# Antibody Fv swaps against thiamine diphosphokinase from Fusobacteriaceae

Target sequence: MMTKAFIFLNGDFPDCKDFYSNLNINTEHLFCADGGAKKALELNYIPKEVWGDFDSLDQISLDLLKSNNVTIKKFNKDKDFTDGELLISYVTSLNYDEIYIIGGLGGRIDHMLTNINLIFKYKNIIFIDRSEKLFLVTSNFILKNNLNKRISFIPFSDTIENLTLEGFFYPLKNHTLKRGDSTCLSNIITSEEAFISFSSGKLLGALSLD

Starting Fv, numbered sequentially along each chain: VH: QVQLQESGAELVRPGASVKLSCKASGYTFILYLMNWVKQRPGQGLEWIGNIFPGAGLTNYNQKFKDKATLTVDKSSNTAYIQLSSPTSEDSAVYYCTRQDSFDDYWGQGTTLTVSA VL: DIQLTQSPALMSASPGEKVTMTCSASSSVNRMYWYQQKPRSSPKPWIYLTSNLDSGVPARFSGSGSGTSYSLTISSMEAEDAATYYCQQLSLGRMTFGGGTKLELK

The two are predicted to dock like this:
């Protein structure tokens, strides 16, 4: 069984309850920043751990966390890293197979861009919101059960060498994709198992969930 | 280049507290768990515990919770293991290691000898 | 706590022989790690995520398995492969090691 962690950060959270129920969040593996903890409690999730200074939480929320023996931690002050990145780095160090991050997309573009770059630093993190799922595409990658969905492949290195796409409406074979090229935007998955390979580079996958 | 440099061999008497060190370089110390592993002569590897330097958060193997204390000094990128009331059973090589799903780095090991 | 049992504890192989050693977990795990250790040396990462060879590991090594049963295989024994091999699991910030398989050159 694949081990999954869930992180609620401090950003924008989808309002649709179906979004959360479809994730099948196991709250024994739910980690929250301050704002994320408030959202978790609104959804009737008791998180495993909450990290932050708690200035943004009301007393009722704090009492509920304490009564449920939730681990409540503060980061040591560090001017080089945000509380969000420290939480991501900690959860990543716990060796989960996948780490889903909610509340990390949307809002200010500069924050979103900073968060997206963490995918190449913490390779098993997945940003997800109502409309999209962002993840690292490894050099031999299989997409399963995403038939007819729109996907974009975005280079985060100067080149992606020998990019091959099989099971897509716009297939590729041994293509060199350069940073700034829009060639791989808005492809469509046409197979139950779609295959991506390349020999070198940093590649981001952006899967539409609409 | 990631390097984990452990302190030199130690010879101590039973009951004399001892503190071993592991100096990290080549990566951002506060972002990764540091693990400690014990190996007695001719025996296998035992996980002692770890510490997350960014928050000082520790996890211990239950067997070692009353024996070992893990700390860090963020300013020197150094992790420490302190062993309370050492006995001959604590004579071993102690390794620090930084391991995640994809990357795995080990120190050279520190030999501790506890002799009467 | 997941317990790992390695088998055999000790084995010998002649140059050119195929070597297989096993690691059994007390409950299902998703992945296994392997280390090679020679005398007076720290353990060296050897195989990660069940089947991926670490940097510098010869191609004659392979790892496989799932659930509770994992193995390390050497397709053709060489003298330098004589060492002790440990399996390890990582889960939820905790480590567990197997007892080791000592492989000797016959």

All structures and binding effects described here are inferred by computation, not observed in experiments.

## The light-chain loops and heavy-chain CDR-H1 and CDR-H2

The first mutant carries light-chain G93N, replacing a glycine whose backbone hydrogen-bonds to that of target L94. The swap is predicted to be harmful. No reliable pose emerges, but this close backbone pairing may need glycine's small size or flexibility.

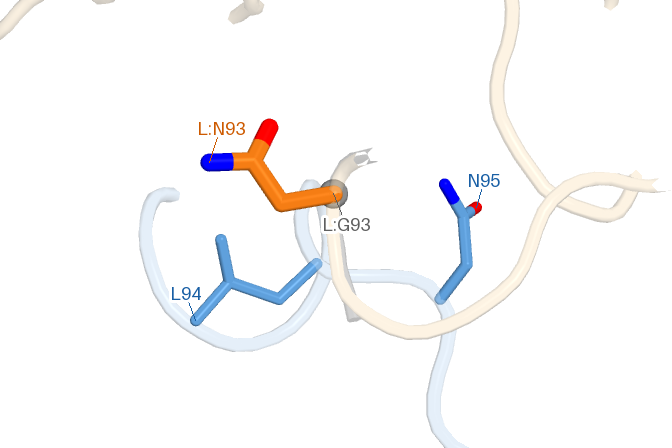
Light-chain G93N near target L94 and N95, with the old side chain gray, the new one orange and target residues blue. These views use one predicted model apiece and draw its polar contacts as dashes; a bond that most other predictions lack is treated as absent in the text.

The next mutant combines heavy-chain L31S and light-chain R31Y. The leucine rests against target F81 and S89, while the arginine forms a salt bridge with target D97 and a hydrogen bond to the N95 backbone. The result is a large predicted loss, with no dependable model of the complex. Removing a hydrophobic contact or a charge pair could each be responsible.

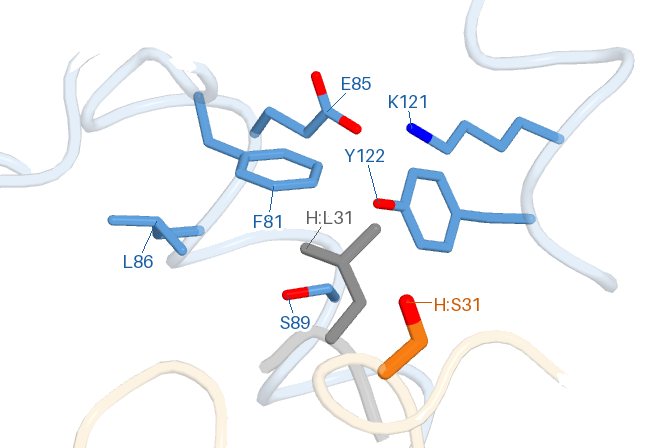
Heavy-chain L31S among target F81, E85, L86, S89, K121 and Y122.

Heavy-chain A55G trims an alanine lying against target W51, and light-chain R31K changes the partner of target D97. Together they are predicted to be harmless, though the starting sequence remains the working design. The glycine only grazes the target, while the lysine preserves the salt bridge and backbone hydrogen bond. Either positive side chain seems to suit D97.

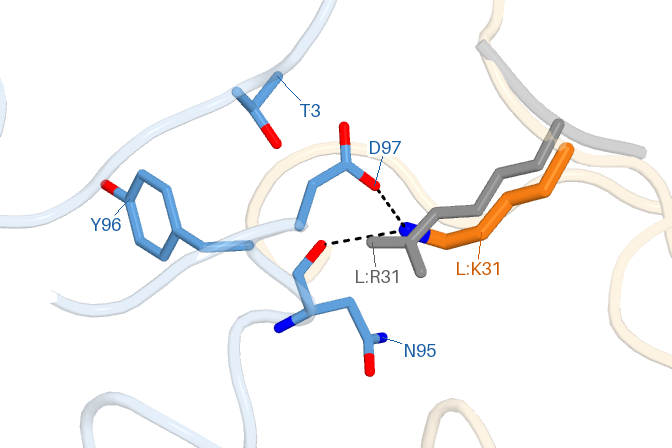
Light-chain R31K beside target T3, N95, Y96 and D97.

Heavy-chain I30H replaces an isoleucine touching target D78 and F81, alongside light-chain L90A, which shortens a leucine touching target N95. This mutant is expected to be a much weaker binder. Its placement is uncertain, so lost packing at either site is only a possible cause.

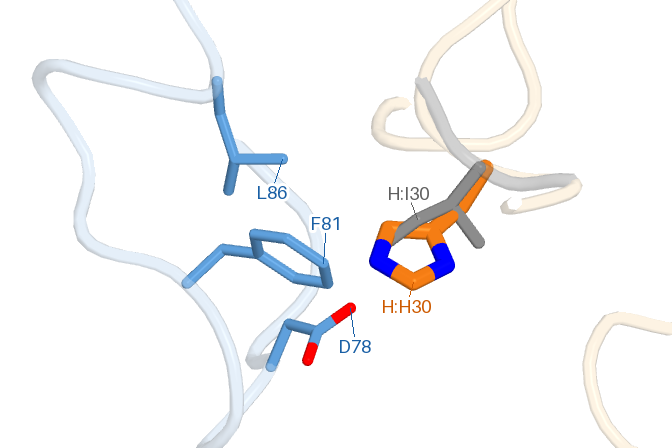
Heavy-chain I30H near target D78, F81 and L86.

Light-chain R31K, facing target D97, returns with heavy-chain L33F, where the leucine sits against target S93. Predicted binding is essentially unchanged, and neither swap is kept. The lysine holds the salt bridge and the phenylalanine also reaches target Y90. That added packing may be offset by lost contacts, including heavy-chain L57 with target K73.

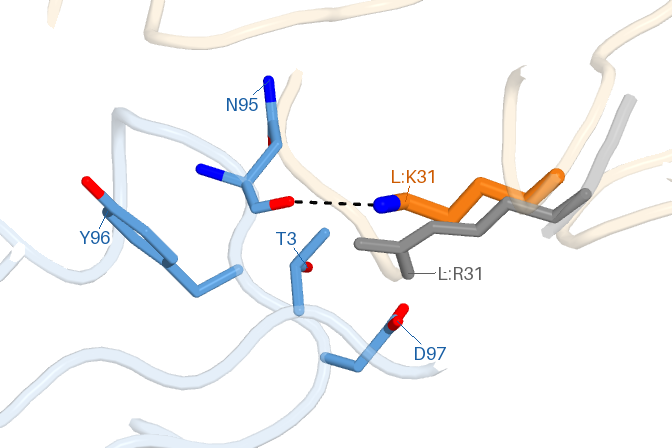
Light-chain R31K, here paired with heavy-chain L33F, near target T3, N95, Y96 and D97.

Light-chain N30F replaces an asparagine that hydrogen-bonds to target D97 and the M1 backbone, and light-chain G93E alters the glycine paired with target L94. The pair is predicted to impair binding severely, and no trustworthy pose is found. Phenylalanine cannot make the asparagine's side-chain hydrogen bonds, and glutamate may disturb the backbone pairing, but their shares are unknown.

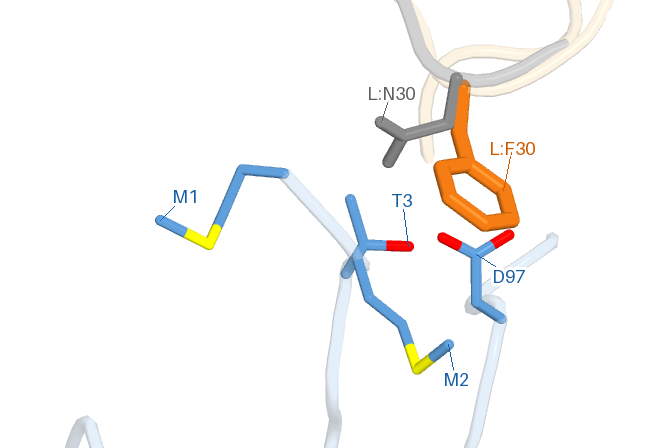
Light-chain N30F, laid onto the earlier design's pose, with target M1, M2, T3 and D97.

Light-chain S91L enlarges a serine that only brushes target L94. It is predicted to be helpful and enters the working design. The leucine packs against target T3, probably supplying nonpolar contact that serine is too short to make.

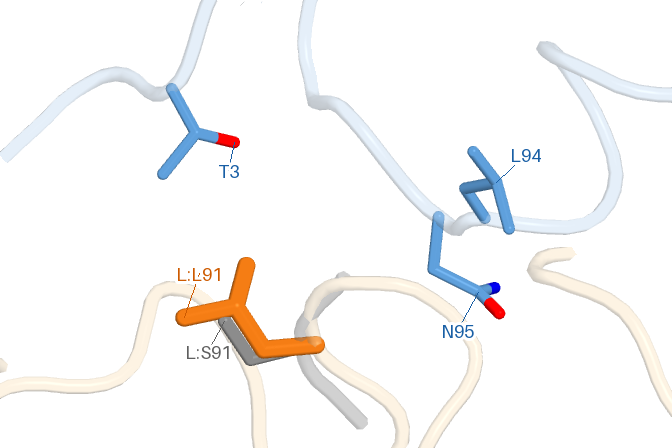
Light-chain S91L beside target T3, L94 and N95.

Heavy-chain A55I comes with light-chain L90R. In the working design, the alanine touches target W51 and F75, and the leucine touches target N95. The mutant is a better predicted binder, and both swaps are carried forward. The isoleucine extends its packing to target K73, while the arginine stays against N95 and adds a hydrogen bond through its own backbone. Heavy-chain F52 shifts from target F75 to W51. Fuller coverage of this aromatic patch could explain the gain, although neither swap is tested alone.

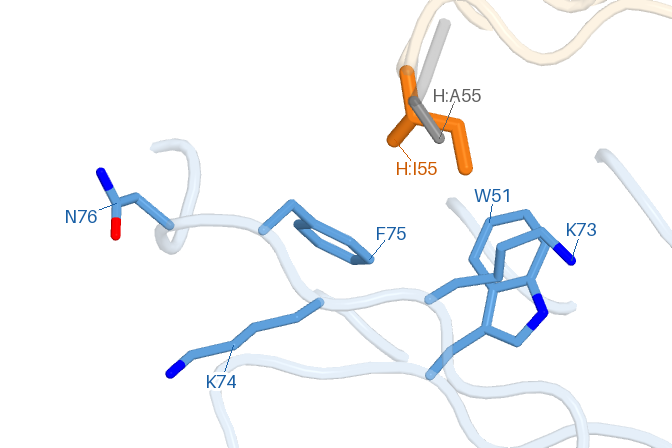
Heavy-chain A55I with target W51, K73, K74, F75 and N76.

## The heavy-chain face along target D78 to S93

Heavy-chain I30R and L57E put charges in place of an isoleucine on target F81 and a leucine on target K73 and Y90. The outcome is a predicted gain, and both join the working design. The arginine still lies against F81 and forms a salt bridge with target D78, while the glutamate contacts K73. Heavy-chain L31 gains packing on target E85 and L86, though light-chain L91 slips off T3. Matching the target's local charges is a plausible reason, but the credit cannot be divided.

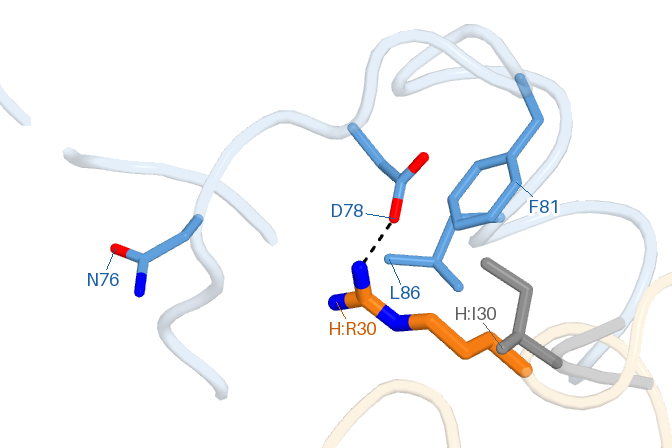
Heavy-chain I30R near target N76, D78, F81 and L86.

Heavy-chain L33I reshapes the leucine on target S93, and light-chain L91G removes a side chain that now only skims target T3 and L94. The mutant is a poorer predicted binder. The isoleucine touches both Y90 and S93, but light-chain N30 loses its hold on T3 and heavy-chain L31 leaves E85. Other contacts form, so the interface changes do not clearly explain the loss.

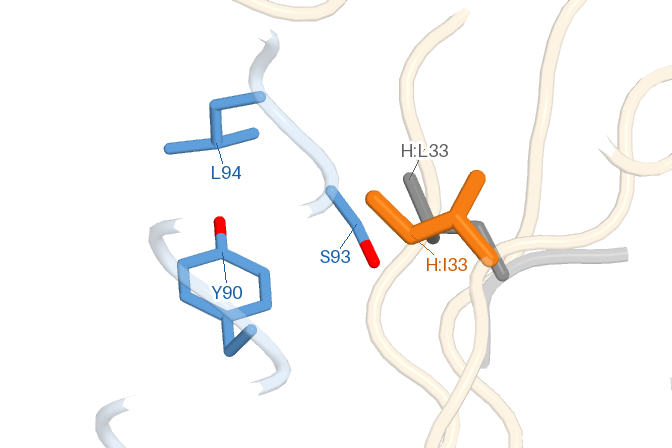
Heavy-chain L33I with target Y90, S93 and L94.

Heavy-chain L33K changes the same leucine on target S93, this time alone. It is predicted to improve binding and is adopted. The lysine packs against Y90 and S93 and hydrogen-bonds to S93, while heavy-chain E57 gains a hydrogen bond to Y90. Phenylalanine and isoleucine also reach Y90, so the polar bonding is the likelier advantage.

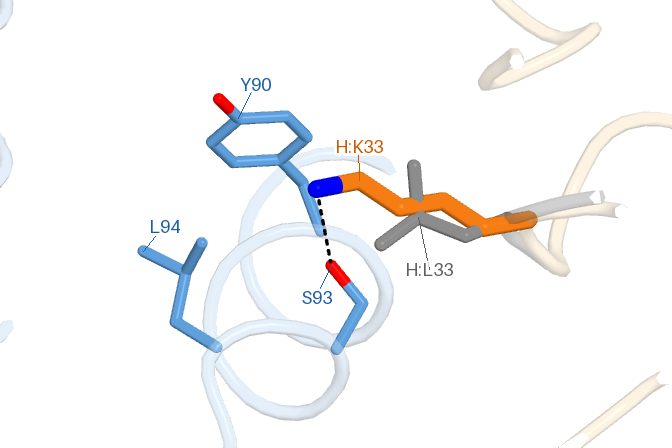
Heavy-chain L33K with target Y90, S93 and L94.

Heavy-chain Y32S removes a ring that rests on target Y122. The swap is predicted to be harmless but is not retained. The serine makes no lasting target contact, and nearby contacts rearrange, with heavy-chain R30 gaining a salt bridge to target D80. The ring appears dispensable, or its loss is compensated.

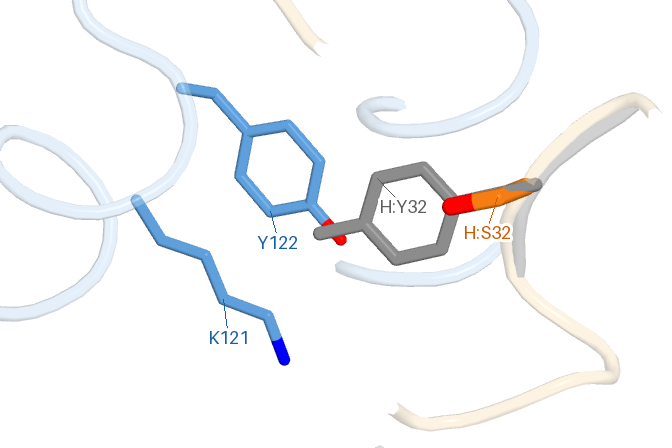
Heavy-chain Y32S near target K121 and Y122.

Heavy-chain Y32H changes that ring on target Y122 together with heavy-chain L31S. The leucine now lies against target F81, E85, L86 and S89, with a backbone hydrogen bond to S89. Binding is predicted to be much weaker. The serine gives up those contacts and hydrogen-bonds to Y122 instead, while the histidine has no stable target partner. Since Y32S is tolerated, losing the leucine is the likelier cause, although L31S is never tested alone.

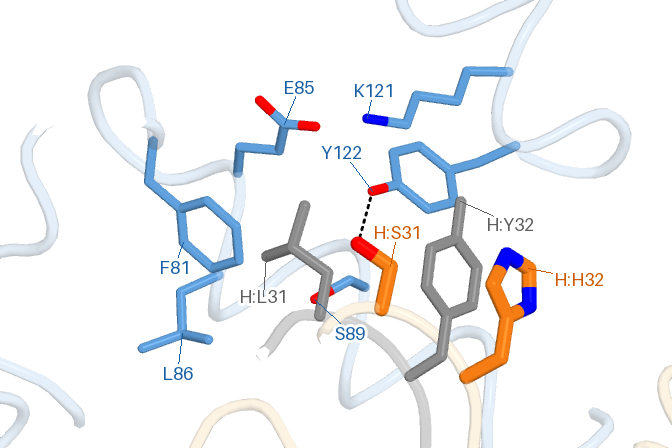
Heavy-chain L31S and Y32H among target F81, E85, L86, S89, K121 and Y122.

## Heavy-chain CDR-H2 and CDR-H3

Heavy-chain F52E replaces a ring nestled against target W51, L86 and Y90, and heavy-chain F102W enlarges one lying on target K123 and N124. The pair is predicted to be very harmful, and the complex cannot be modelled reliably. A carboxylate probably suits the hydrophobic patch poorly, though the tryptophan may also be too bulky.

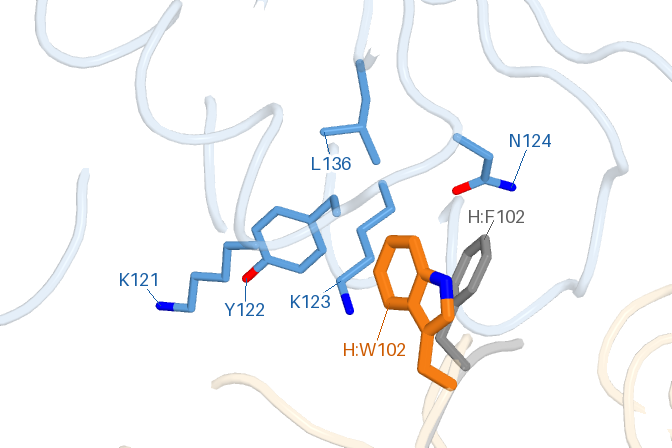
Heavy-chain F102W, laid onto the earlier design's pose, with target K121, Y122, K123, N124 and L136.

Heavy-chain G54W adds bulk where glycine scarcely reaches target L86, and heavy-chain F102R replaces the ring on target K123 and N124. A large predicted loss follows. The tryptophan packs against target D78, F81 and L86, but heavy-chain L31 loses L86. The arginine retains only K123, a like-charged neighbor. Crowding, charge repulsion or both may be responsible.

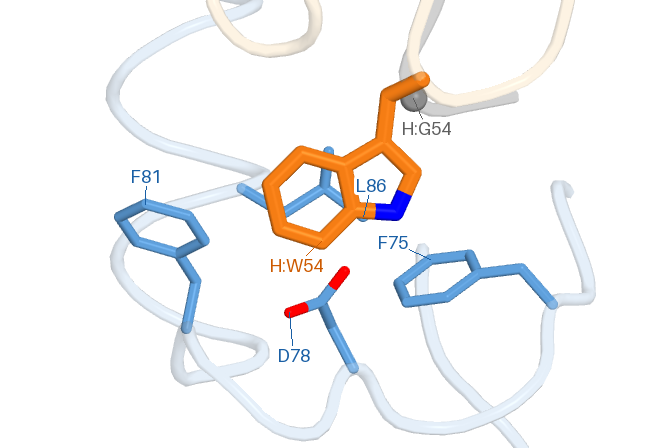
Heavy-chain G54W with target F75, D78, F81 and L86.

Heavy-chain S101K replaces a serine hydrogen-bonded to target N95. Its predicted effect is neutral, and the serine stays. The lysine touches target N124 and bonds to both the side chain and backbone of D97. The new salt bridge may add little because D97 already pairs with light-chain R31, and the N95 bond is given up.

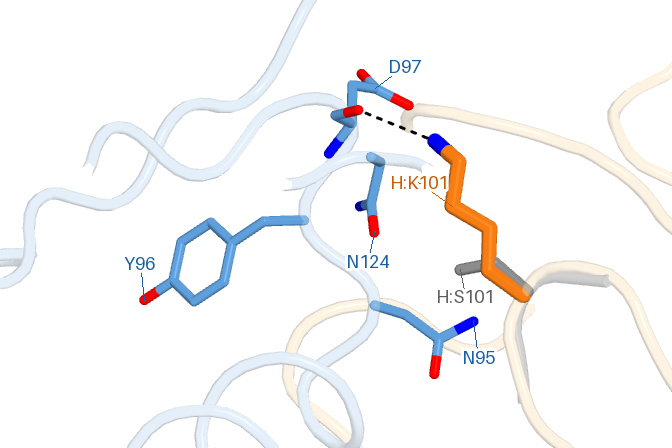
Heavy-chain S101K near target N95, Y96, D97 and N124.

Heavy-chain G54L, made alone, puts a side chain on the glycine beside target L86. It is predicted to impair binding greatly. The new leucine packs against L86, while heavy-chain L31 loses E85, L86 and its hydrogen bond to S89. As with tryptophan, bulk here seems to displace a more useful contact.

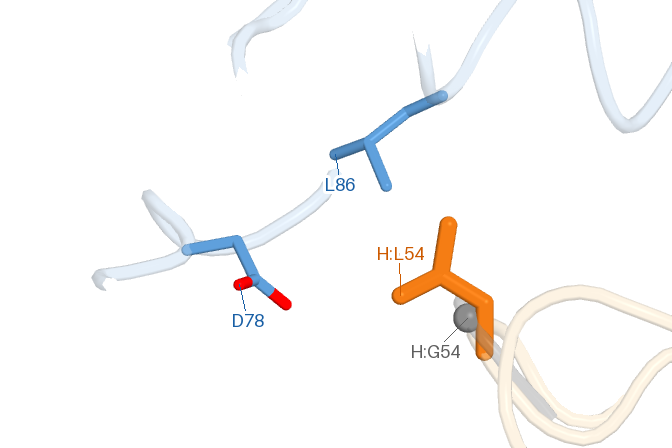
Heavy-chain G54L near target D78 and L86.

## What the target wants from a binder

The best design is the working design reached with heavy-chain L33K. It carries heavy-chain I30R, L33K, A55I and L57E with light-chain L90R and S91L. Its interface is modelled with confidence, and it is expected to be a much stronger binder than the starting Fv.

Final sequence: VH: QVQLQESGAELVRPGASVKLSCKASGYTFRLYKMNWVKQRPGQGLEWIGNIFPGIGETNYNQKFKDKATLTVDKSSNTAYIQLSSPTSEDSAVYYCTRQDSFDDYWGQGTTLTVSA VL: DIQLTQSPALMSASPGEKVTMTCSASSSVNRMYWYQQKPRSSPKPWIYLTSNLDSGVPARFSGSGSGTSYSLTISSMEAEDAATYYCQQRLLGRMTFGGGTKLELK

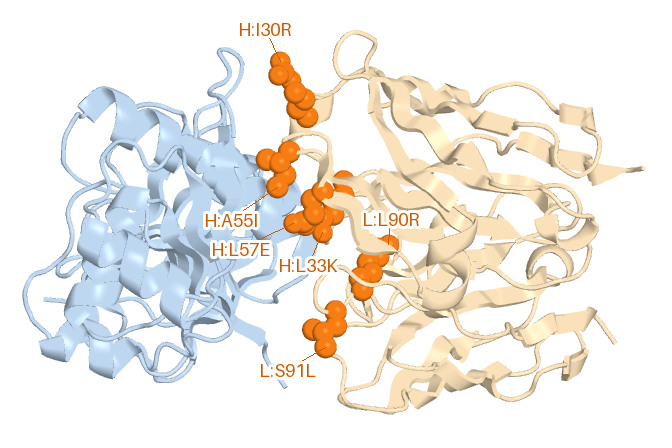
The whole final complex, with the target pale blue, the binder pale orange and side chains that differ from the start as orange spheres.

The predictions favor a hydrophobic center, with heavy-chain L31 on target F81, L86 and S89, heavy-chain F52 on target W51, L86 and Y90, and heavy-chain I55 on target W51 and K73. Around it they favor long, charged side chains: heavy-chain R30 for target D78, heavy-chain E57 for target K73 and Y90, and heavy-chain K33 for target S93. Heavy-chain F102 covers target K123 and N124. Of these, only K33 is supported by a single swap.

On the light chain, the models favor arginine or lysine at 31 and a hydrogen-bonding asparagine at 30, both facing target D97. Light-chain R90 rests on target N95, and the backbone of light-chain L92 and G93 pairs with target L94. Leucine is preferred to serine at light-chain 91, although its contact with target T3 does not persist.

The predictions argue against bulk at heavy-chain G54 and against replacing light-chain G93. Less certainly, they disfavor small or charged replacements in place of heavy-chain L31 and F52, respectively. Heavy-chain 32 and 101 each tolerate a very different side chain. Added contacts bring no assured predicted gain, especially when they push an established neighbor off the target.